Scientist: The target is a RelE/ParE family toxin from a type II toxin-antitoxin system of Sphingomonas. Its site combines a small hydrophobic patch with loops and strands rich in basic residues.

The target sequence is: MRLELTRAAERDLDDLLTFGTTHFGERAADQYYFSFDAAFRLIRDHPRIGEMIDAIEPGFRKLTHRSHRIFYEADDDCVRIVRILHHAMDVDRQL

The starting design, a 90-residue helical minibinder, is: QDISDDEFEKLAAELVQQLKSISSKAEKLDPDDLESIEDEYDQIYEKFLEAFAQVDDSDDESEAVVKYKKEFNKTYDDFEDTFDAKIIER

Folding the sequences together gives this model.
Amino acid sequence: MRLELTRAAERDLDDLLTFGTTHFGERAADQYYFSFDAAFRLIRDHPRIGEMIDAIEPGFRKLTHRSHRIFYEADDDCVRIVRILHHAMDVDRQL
Amino acid sequence: QDISDDEFEKLAAELVQQLKSISSKAEKLDPDDLESIEDEYDQIYEKFLEAFAQVDDSDDESEAVVKYKKEFNKTYDDFEDTFDAKIIER
């Protein structure tokens, strides 16, 4: 199983690192940023672990990781991380 | 190691009840006490992830698994909203 990040997801990670560095300091922001590696491995190893959110599109899923939600899709050979949004910005909650 | 749908359902129901109990307790706490409650929530969420991973390997996503994923995420979101509101009030 391959794992990929979209450009939007990469920007989301950069944004949360920048926000965290500004508001909580570099050490805390780095720890939070790198905590996503374990979450990504969990999704790669168990692609169906997240909640299915069919209202957005078939096969689209989200996984809670601390204060963020990881939005992803999976097919037979690839997991694609699409967005990483703060829980207050979670589009599934607004549907 | 895989668990059966029945084992998952029993575990998930217990964990959701624990989350609801913690959420009720958090409603009554001062902001200074909320950090320990957040740790309890994270521990329960980790147990949910372990259970979801074990059932996910069984090839089927049963109605119970779908239901509890949604219920857990909603309960967690409700807690996160309460926690954020109390921290802002500080």

Colleague: Every structure and outcome here is a computed prediction, and none is an assay measurement. The binder's second helix lies against target Leu42, His46, Ile49 and Thr64. An acidic loop follows, meeting target Arg48 and Arg61, and the third helix runs past target Glu51 toward Arg69, His87 and Arg93.

Scientist: Each step is compared with the parent sequence, the best design so far. What does D60E do in the binder's loop?

Colleague: It comes out level in the prediction and is not kept. Aspartate and glutamate both only graze target Arg48, so the extra length adds no real contact.

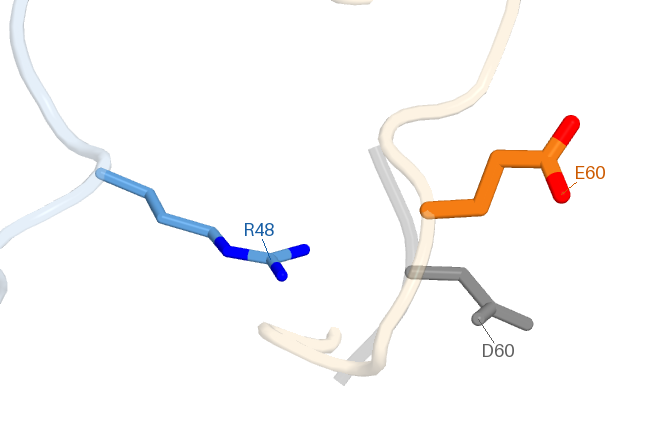
D60E beside target Arg48, with the old side chain gray, the new one orange and target residues blue. In every panel, a dashed line is a polar contact in that particular model; some don't hold up in repeat predictions, and the text doesn't count them.

Scientist: What about L49F, in the second helix?

Colleague: That comes out far behind in the prediction, so leucine stays. Binder Leu49 rests against target Leu42 and Ile49, whereas the phenylalanine variant cannot be placed reliably on the target. A rigid ring may fit this patch poorly despite being hydrophobic.

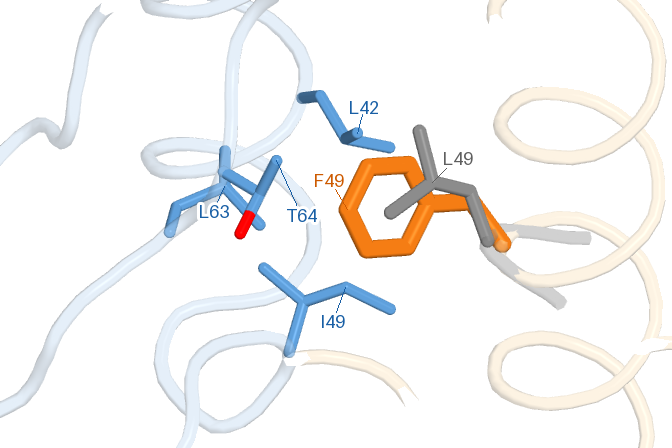
L49F with target Leu42, Ile49, Leu63 and Thr64.

Scientist: And D77W, in the third helix?

Colleague: The prediction puts it far behind, and it is dropped. Binder Asp77 forms salt bridges with target Arg69 and Arg93, though it also lies near target Asp90. With tryptophan, the modelled arrangement is uncertain. Trading an acid for a bulky neutral ring probably suits those arginines badly.

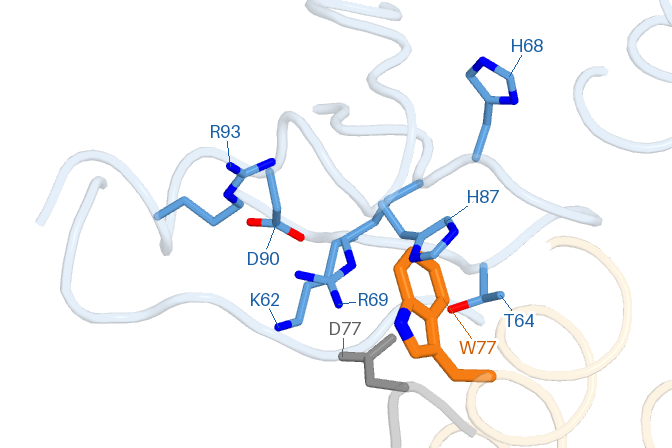
D77W among target residues including Arg69, Asp90 and Arg93.

Scientist: How does D60H fare in the loop?

Colleague: It is about even with the parent sequence, which stays. Histidine brushes target Arg48 as lightly as aspartate does. Binder Asp59 loses its backbone hydrogen bond to that arginine at no evident cost.

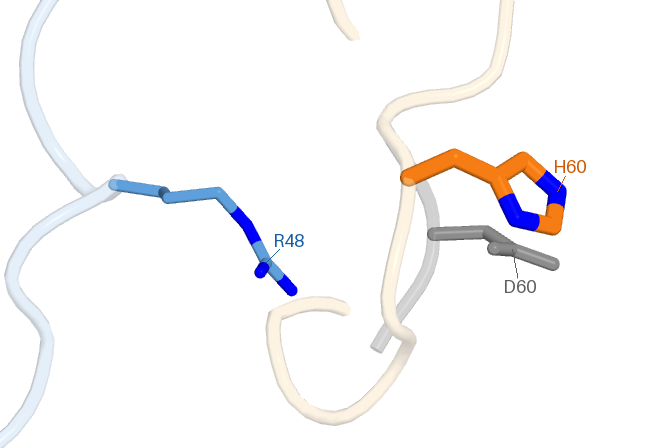
D60H beside target Arg48.

Scientist: And its neighbour, D59S?

Colleague: The prediction is essentially unchanged, and aspartate stays. Either residue hydrogen-bonds to target Arg48 through its backbone, which may be why the side chain matters little.

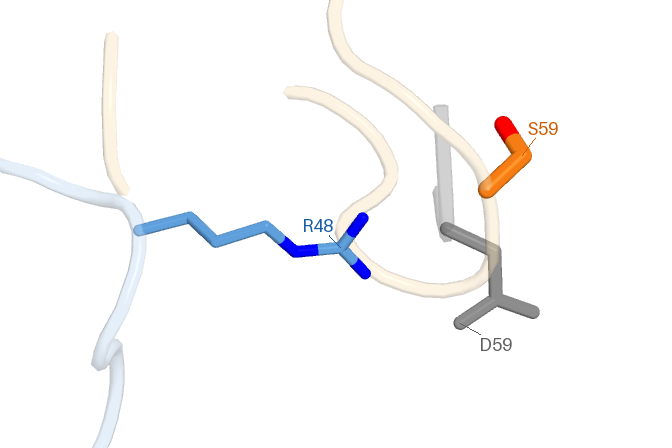
D59S beside target Arg48.

Scientist: What happens with K69T, in the third helix?

Colleague: This step comes out behind in the prediction and is discarded. Binder Lys69 hydrogen-bonds to the backbone of target Arg48, Ile49 and Gly50 and leans on target Glu51. Threonine holds no lasting contact, the binder shifts, and binder Asn73 loses its hydrogen bonds to target Glu51 and Thr64. Threonine is probably too short to reach the target loop.

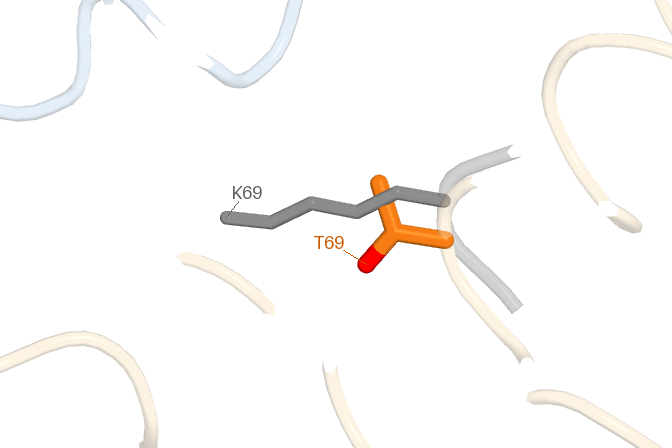
K69T, with the old binder laid onto the new pose.

Scientist: What about A53V, in the second helix?

Colleague: It comes out ahead in the prediction and enters the parent sequence. Valine sits against target His46 as alanine does, and binder Glu61 gains contact with target Arg48. The extra methyl groups may fill the space beside the histidine better.

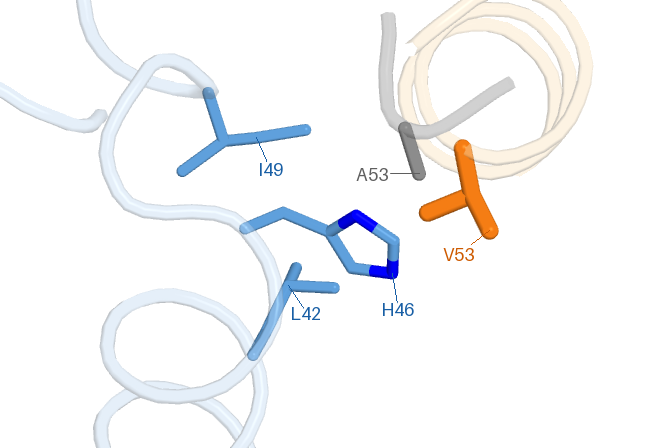
A53V with target Leu42, His46 and Ile49.

Scientist: With that in place, what does K69Q do?

Colleague: The prediction places it ahead, so it is carried forward too. Glutamine hydrogen-bonds to the backbone of target Arg48 and Ile49 and still touches target Glu51, while removing lysine's positive charge from beside target Arg61. It plausibly keeps the reach that threonine lacks without lysine's repulsion. The gain comes even though binder Asp56 and Lys70 lose their salt bridges to target Arg48 and Glu51, respectively.

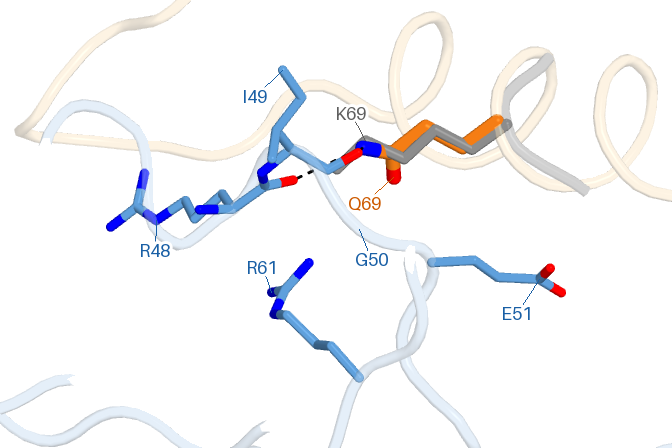
K69Q with target Arg48, Ile49, Gly50, Glu51 and Arg61.

Scientist: How about D42S+E61K, in the second helix and the loop?

Colleague: Together they come out behind in the prediction, and neither is kept. In the parent sequence, binder Asp42 pairs with target Arg66, and binder Glu61 with target Arg61. Both salt bridges disappear, as the serine hardly reaches its arginine and the lysine finds no stable partner. This step alone cannot divide the cost between them.

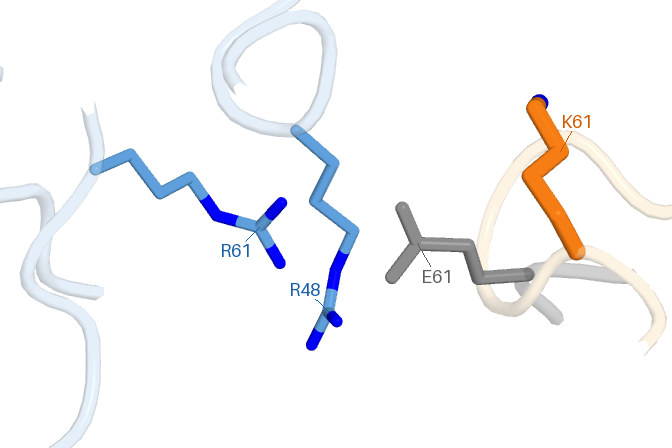
E61K with target Arg48 and Arg61.

Scientist: What does F52L do in the second helix?

Colleague: It ties with the parent sequence, so phenylalanine remains. The ring touches target His46, Arg48 and Ile49, while leucine reaches only Ile49, and binder Lys70 regains its salt bridge to target Glu51. Covering the isoleucine may be this position's main job.

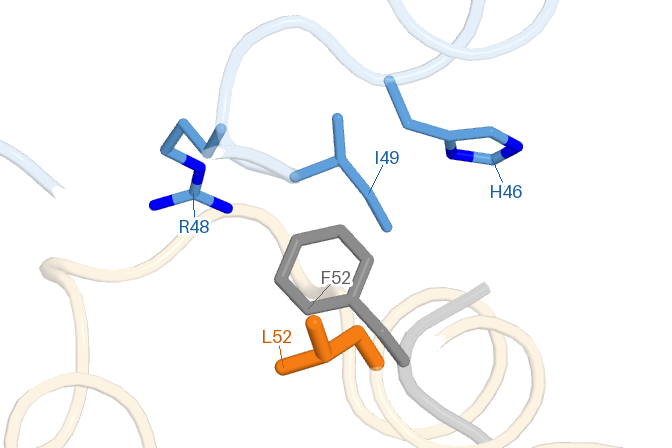
F52L with target His46, Arg48 and Ile49.

Scientist: And E61D, in the loop?

Colleague: That comes out level in the prediction and is not adopted. The shorter acid still lies against target Arg48 and pairs with target Arg61, although binder Glu80 loses a salt bridge to target Arg69.

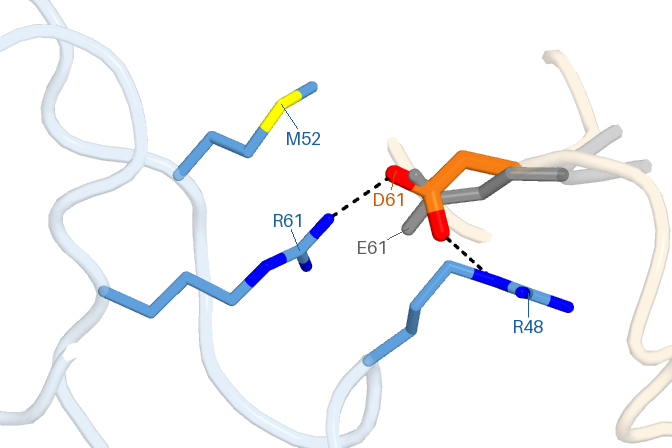
E61D with target Arg48, Met52 and Arg61.

Scientist: What about L49A+S58Y, in the second helix and the loop?

Colleague: The pair falls behind in the prediction and is set aside. Binder Leu49 rests on target Ile49, but alanine only skims that residue and target Leu42. Tyrosine keeps serine's backbone hydrogen bond to target Arg48. Elsewhere, binder Gln69 loses contact with target Glu51, and binder Asn73 its hydrogen bond to target Thr64. Lost hydrophobic contact is a likely cause, though neither substitution is isolated.

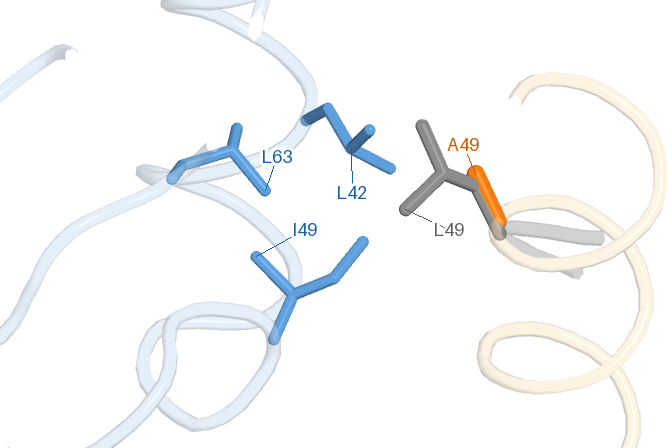
L49A with target Leu42, Ile49 and Leu63.

Scientist: And E61K on its own?

Colleague: It comes out behind in the prediction, so glutamate stays. The salt bridge to target Arg61 gives way to two positive charges close together. Binder Phe52, Asp56 and Ser58 also lose contacts around target His46 and Arg48, and a new salt bridge from binder Asp59 to target Arg48 apparently does not compensate. The charge reversal is therefore unfavorable even without D42S.

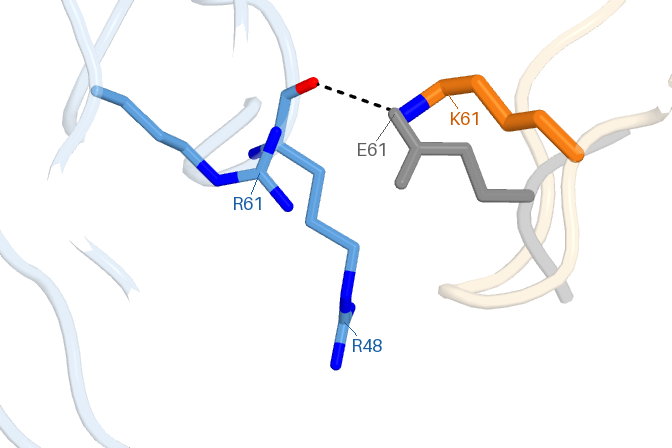
E61K beside target Arg48 and Arg61.

Scientist: How does D77E+T82V fare, with both in the third helix?

Colleague: This pair comes out ahead in the prediction, and both join the parent sequence. Binder Asp77 pairs with target Arg69, touches target Arg93 and sits near target Asp90. Glutamate keeps the Arg69 bridge, lies along that side chain and adds a bridge to target Lys62, though it now approaches target Glu51. Binder Tyr45, Asn73 and Asp84 gain packing against target Leu63, Glu51 and His87, respectively, while binder Asp81 loses its bridge to target Arg93.

Neither threonine nor valine at binder position 82 touches the target consistently. The longer acid is a tempting explanation, but valine could contribute through the binder's own structure, so the credit belongs to the pair.

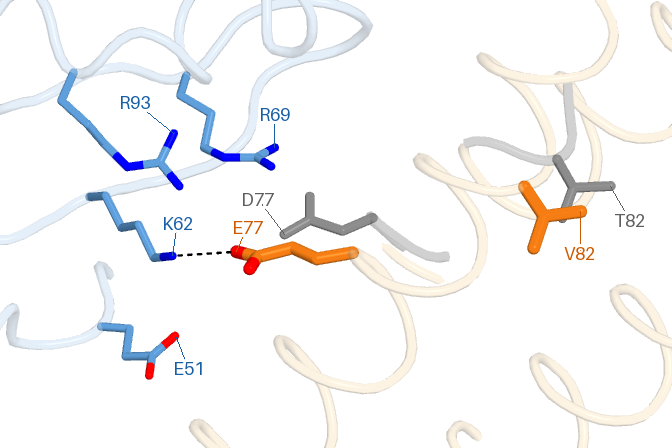
D77E+T82V with target Glu51, Lys62, Arg69 and Arg93.

Scientist: What does E61D do on this parent sequence?

Colleague: Here it lands behind in the prediction and is rejected. Both acids contact target Arg48 and Arg61, so the local contacts do not explain it. Elsewhere, a backbone hydrogen bond to target Arg48 passes from binder Asp60 to Asp59, and binder Glu77 stops packing against target Arg69. A substitution that is neutral in one background can carry a cost in another.

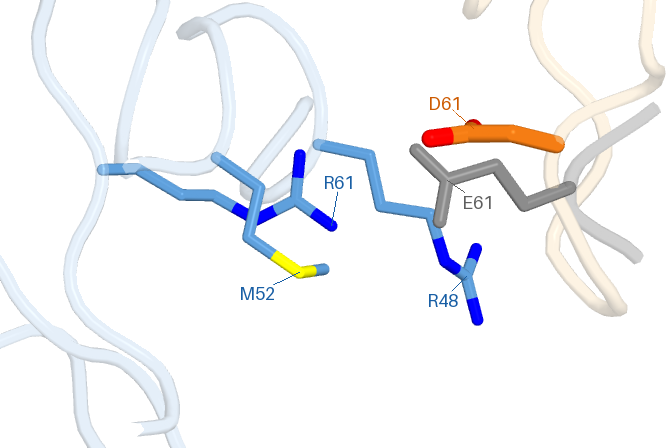
E61D beside target Arg48, Met52 and Arg61.

Scientist: And L49F in this background?

Colleague: It comes out far behind in the prediction, and leucine again stays. Phenylalanine keeps leucine's contacts with target Leu42 and Ile49 and adds target Leu63. However, binder Tyr45 loses its own contact with Leu63 and trades its hydrogen bond to the backbone of target Thr64 for another to that residue. The ring may be crowding the tyrosine out of position.

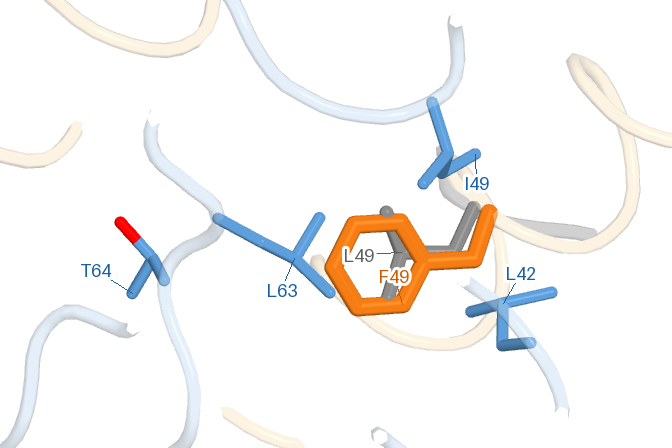
L49F beside target Leu42, Ile49, Leu63 and Thr64.

Scientist: What about I88L, near the end of the third helix?

Colleague: The prediction barely moves, so isoleucine stays. Neither side chain engages the target steadily, and binder Asp84 loses its packing against target His87 without apparent penalty.

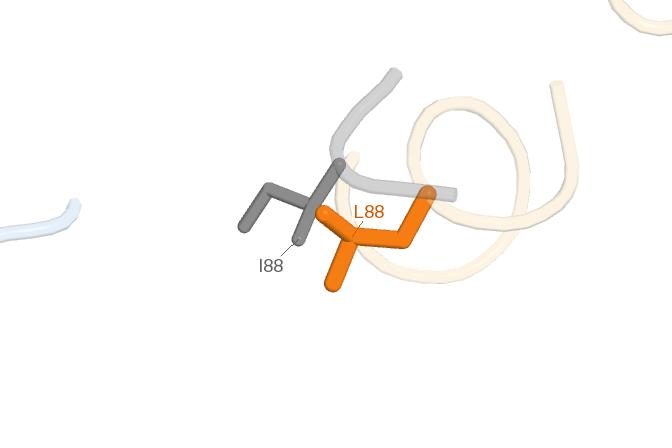
I88L on the binder.

Scientist: And S24E, in the first helix?

Colleague: It comes out level and is not carried forward. Neither serine nor glutamate has a lasting target partner, and binder Asp84 again stops packing against target His87.

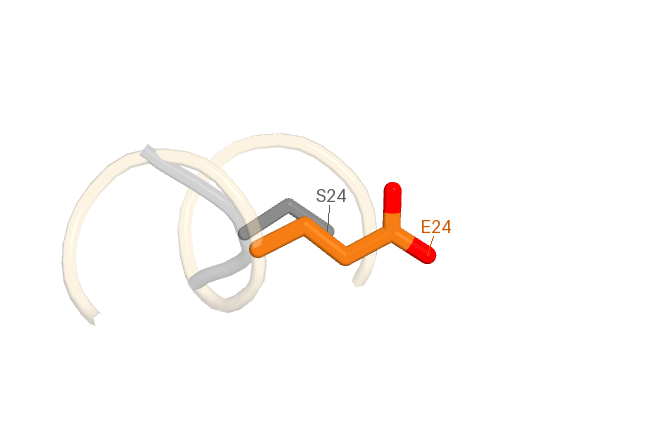
S24E on the binder.

Scientist: What does V66R do in the third helix?

Colleague: It draws even in the prediction, leaving the parent sequence unchanged. Valine makes no regular target contact, while arginine forms a salt bridge with target Asp54. The packing of binder Asp84 on target His87 is lost here too. The new bridge may be too exposed to water to add much.

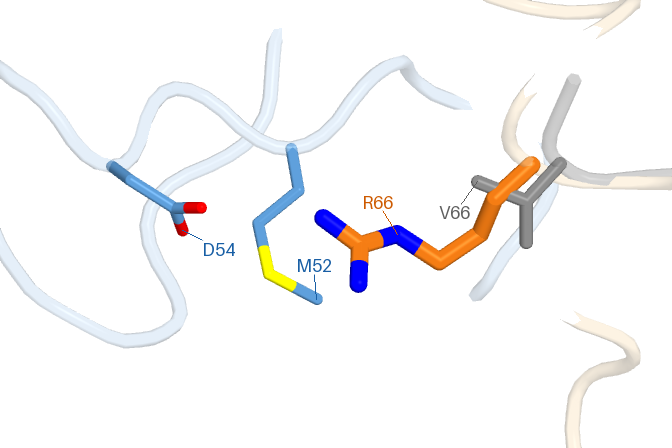
V66R with target Met52 and Asp54.

Scientist: Which design is best overall?

Colleague: The one carrying A53V+K69Q+D77E+T82V. It comes out far ahead of the start in the prediction, and its interface is modelled with confidence.

Its sequence is: QDISDDEFEKLAAELVQQLKSISSKAEKLDPDDLESIEDEYDQIYEKFLEAFVQVDDSDDESEAVVKYQKEFNKTYEDFEDVFDAKIIER

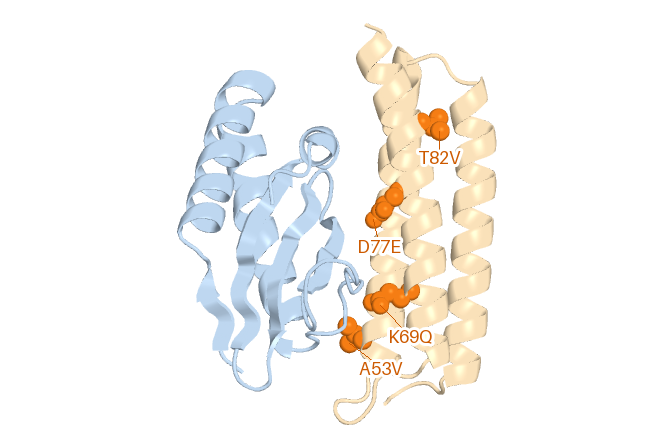
The whole final complex, with the target pale blue, the binder pale orange and side chains that differ from the start as orange spheres.

Scientist: So what does this target want from a binder?

Colleague: The predictions favor closely sized hydrophobic side chains on the binder's second helix: leucine at 49 against target Leu42 and Ile49, valine at 53 against target His46, and phenylalanine or leucine at 52. Binder Tyr45 and Tyr76 sit against target Thr64, though no substitution tests them.

They also favor acids facing the target's basic residues. Glutamate at binder position 61 pairs with target Arg61, and aspartate is a less dependable substitute. Glutamate at binder position 77, assessed only alongside Val82, reaches target Lys62 and Arg69. At binder position 69, a long, neutral hydrogen-bond donor, glutamine, suits the backbone of the target loop.

On the binder, the predictions argue against phenylalanine at 49, tryptophan at 77, threonine at 69 and lysine at 61, and probably against shrinking 49 to alanine. The substitutions tried at loop positions 59 and 60, and at the peripheral positions 24, 66 and 88, make little difference to predicted binding.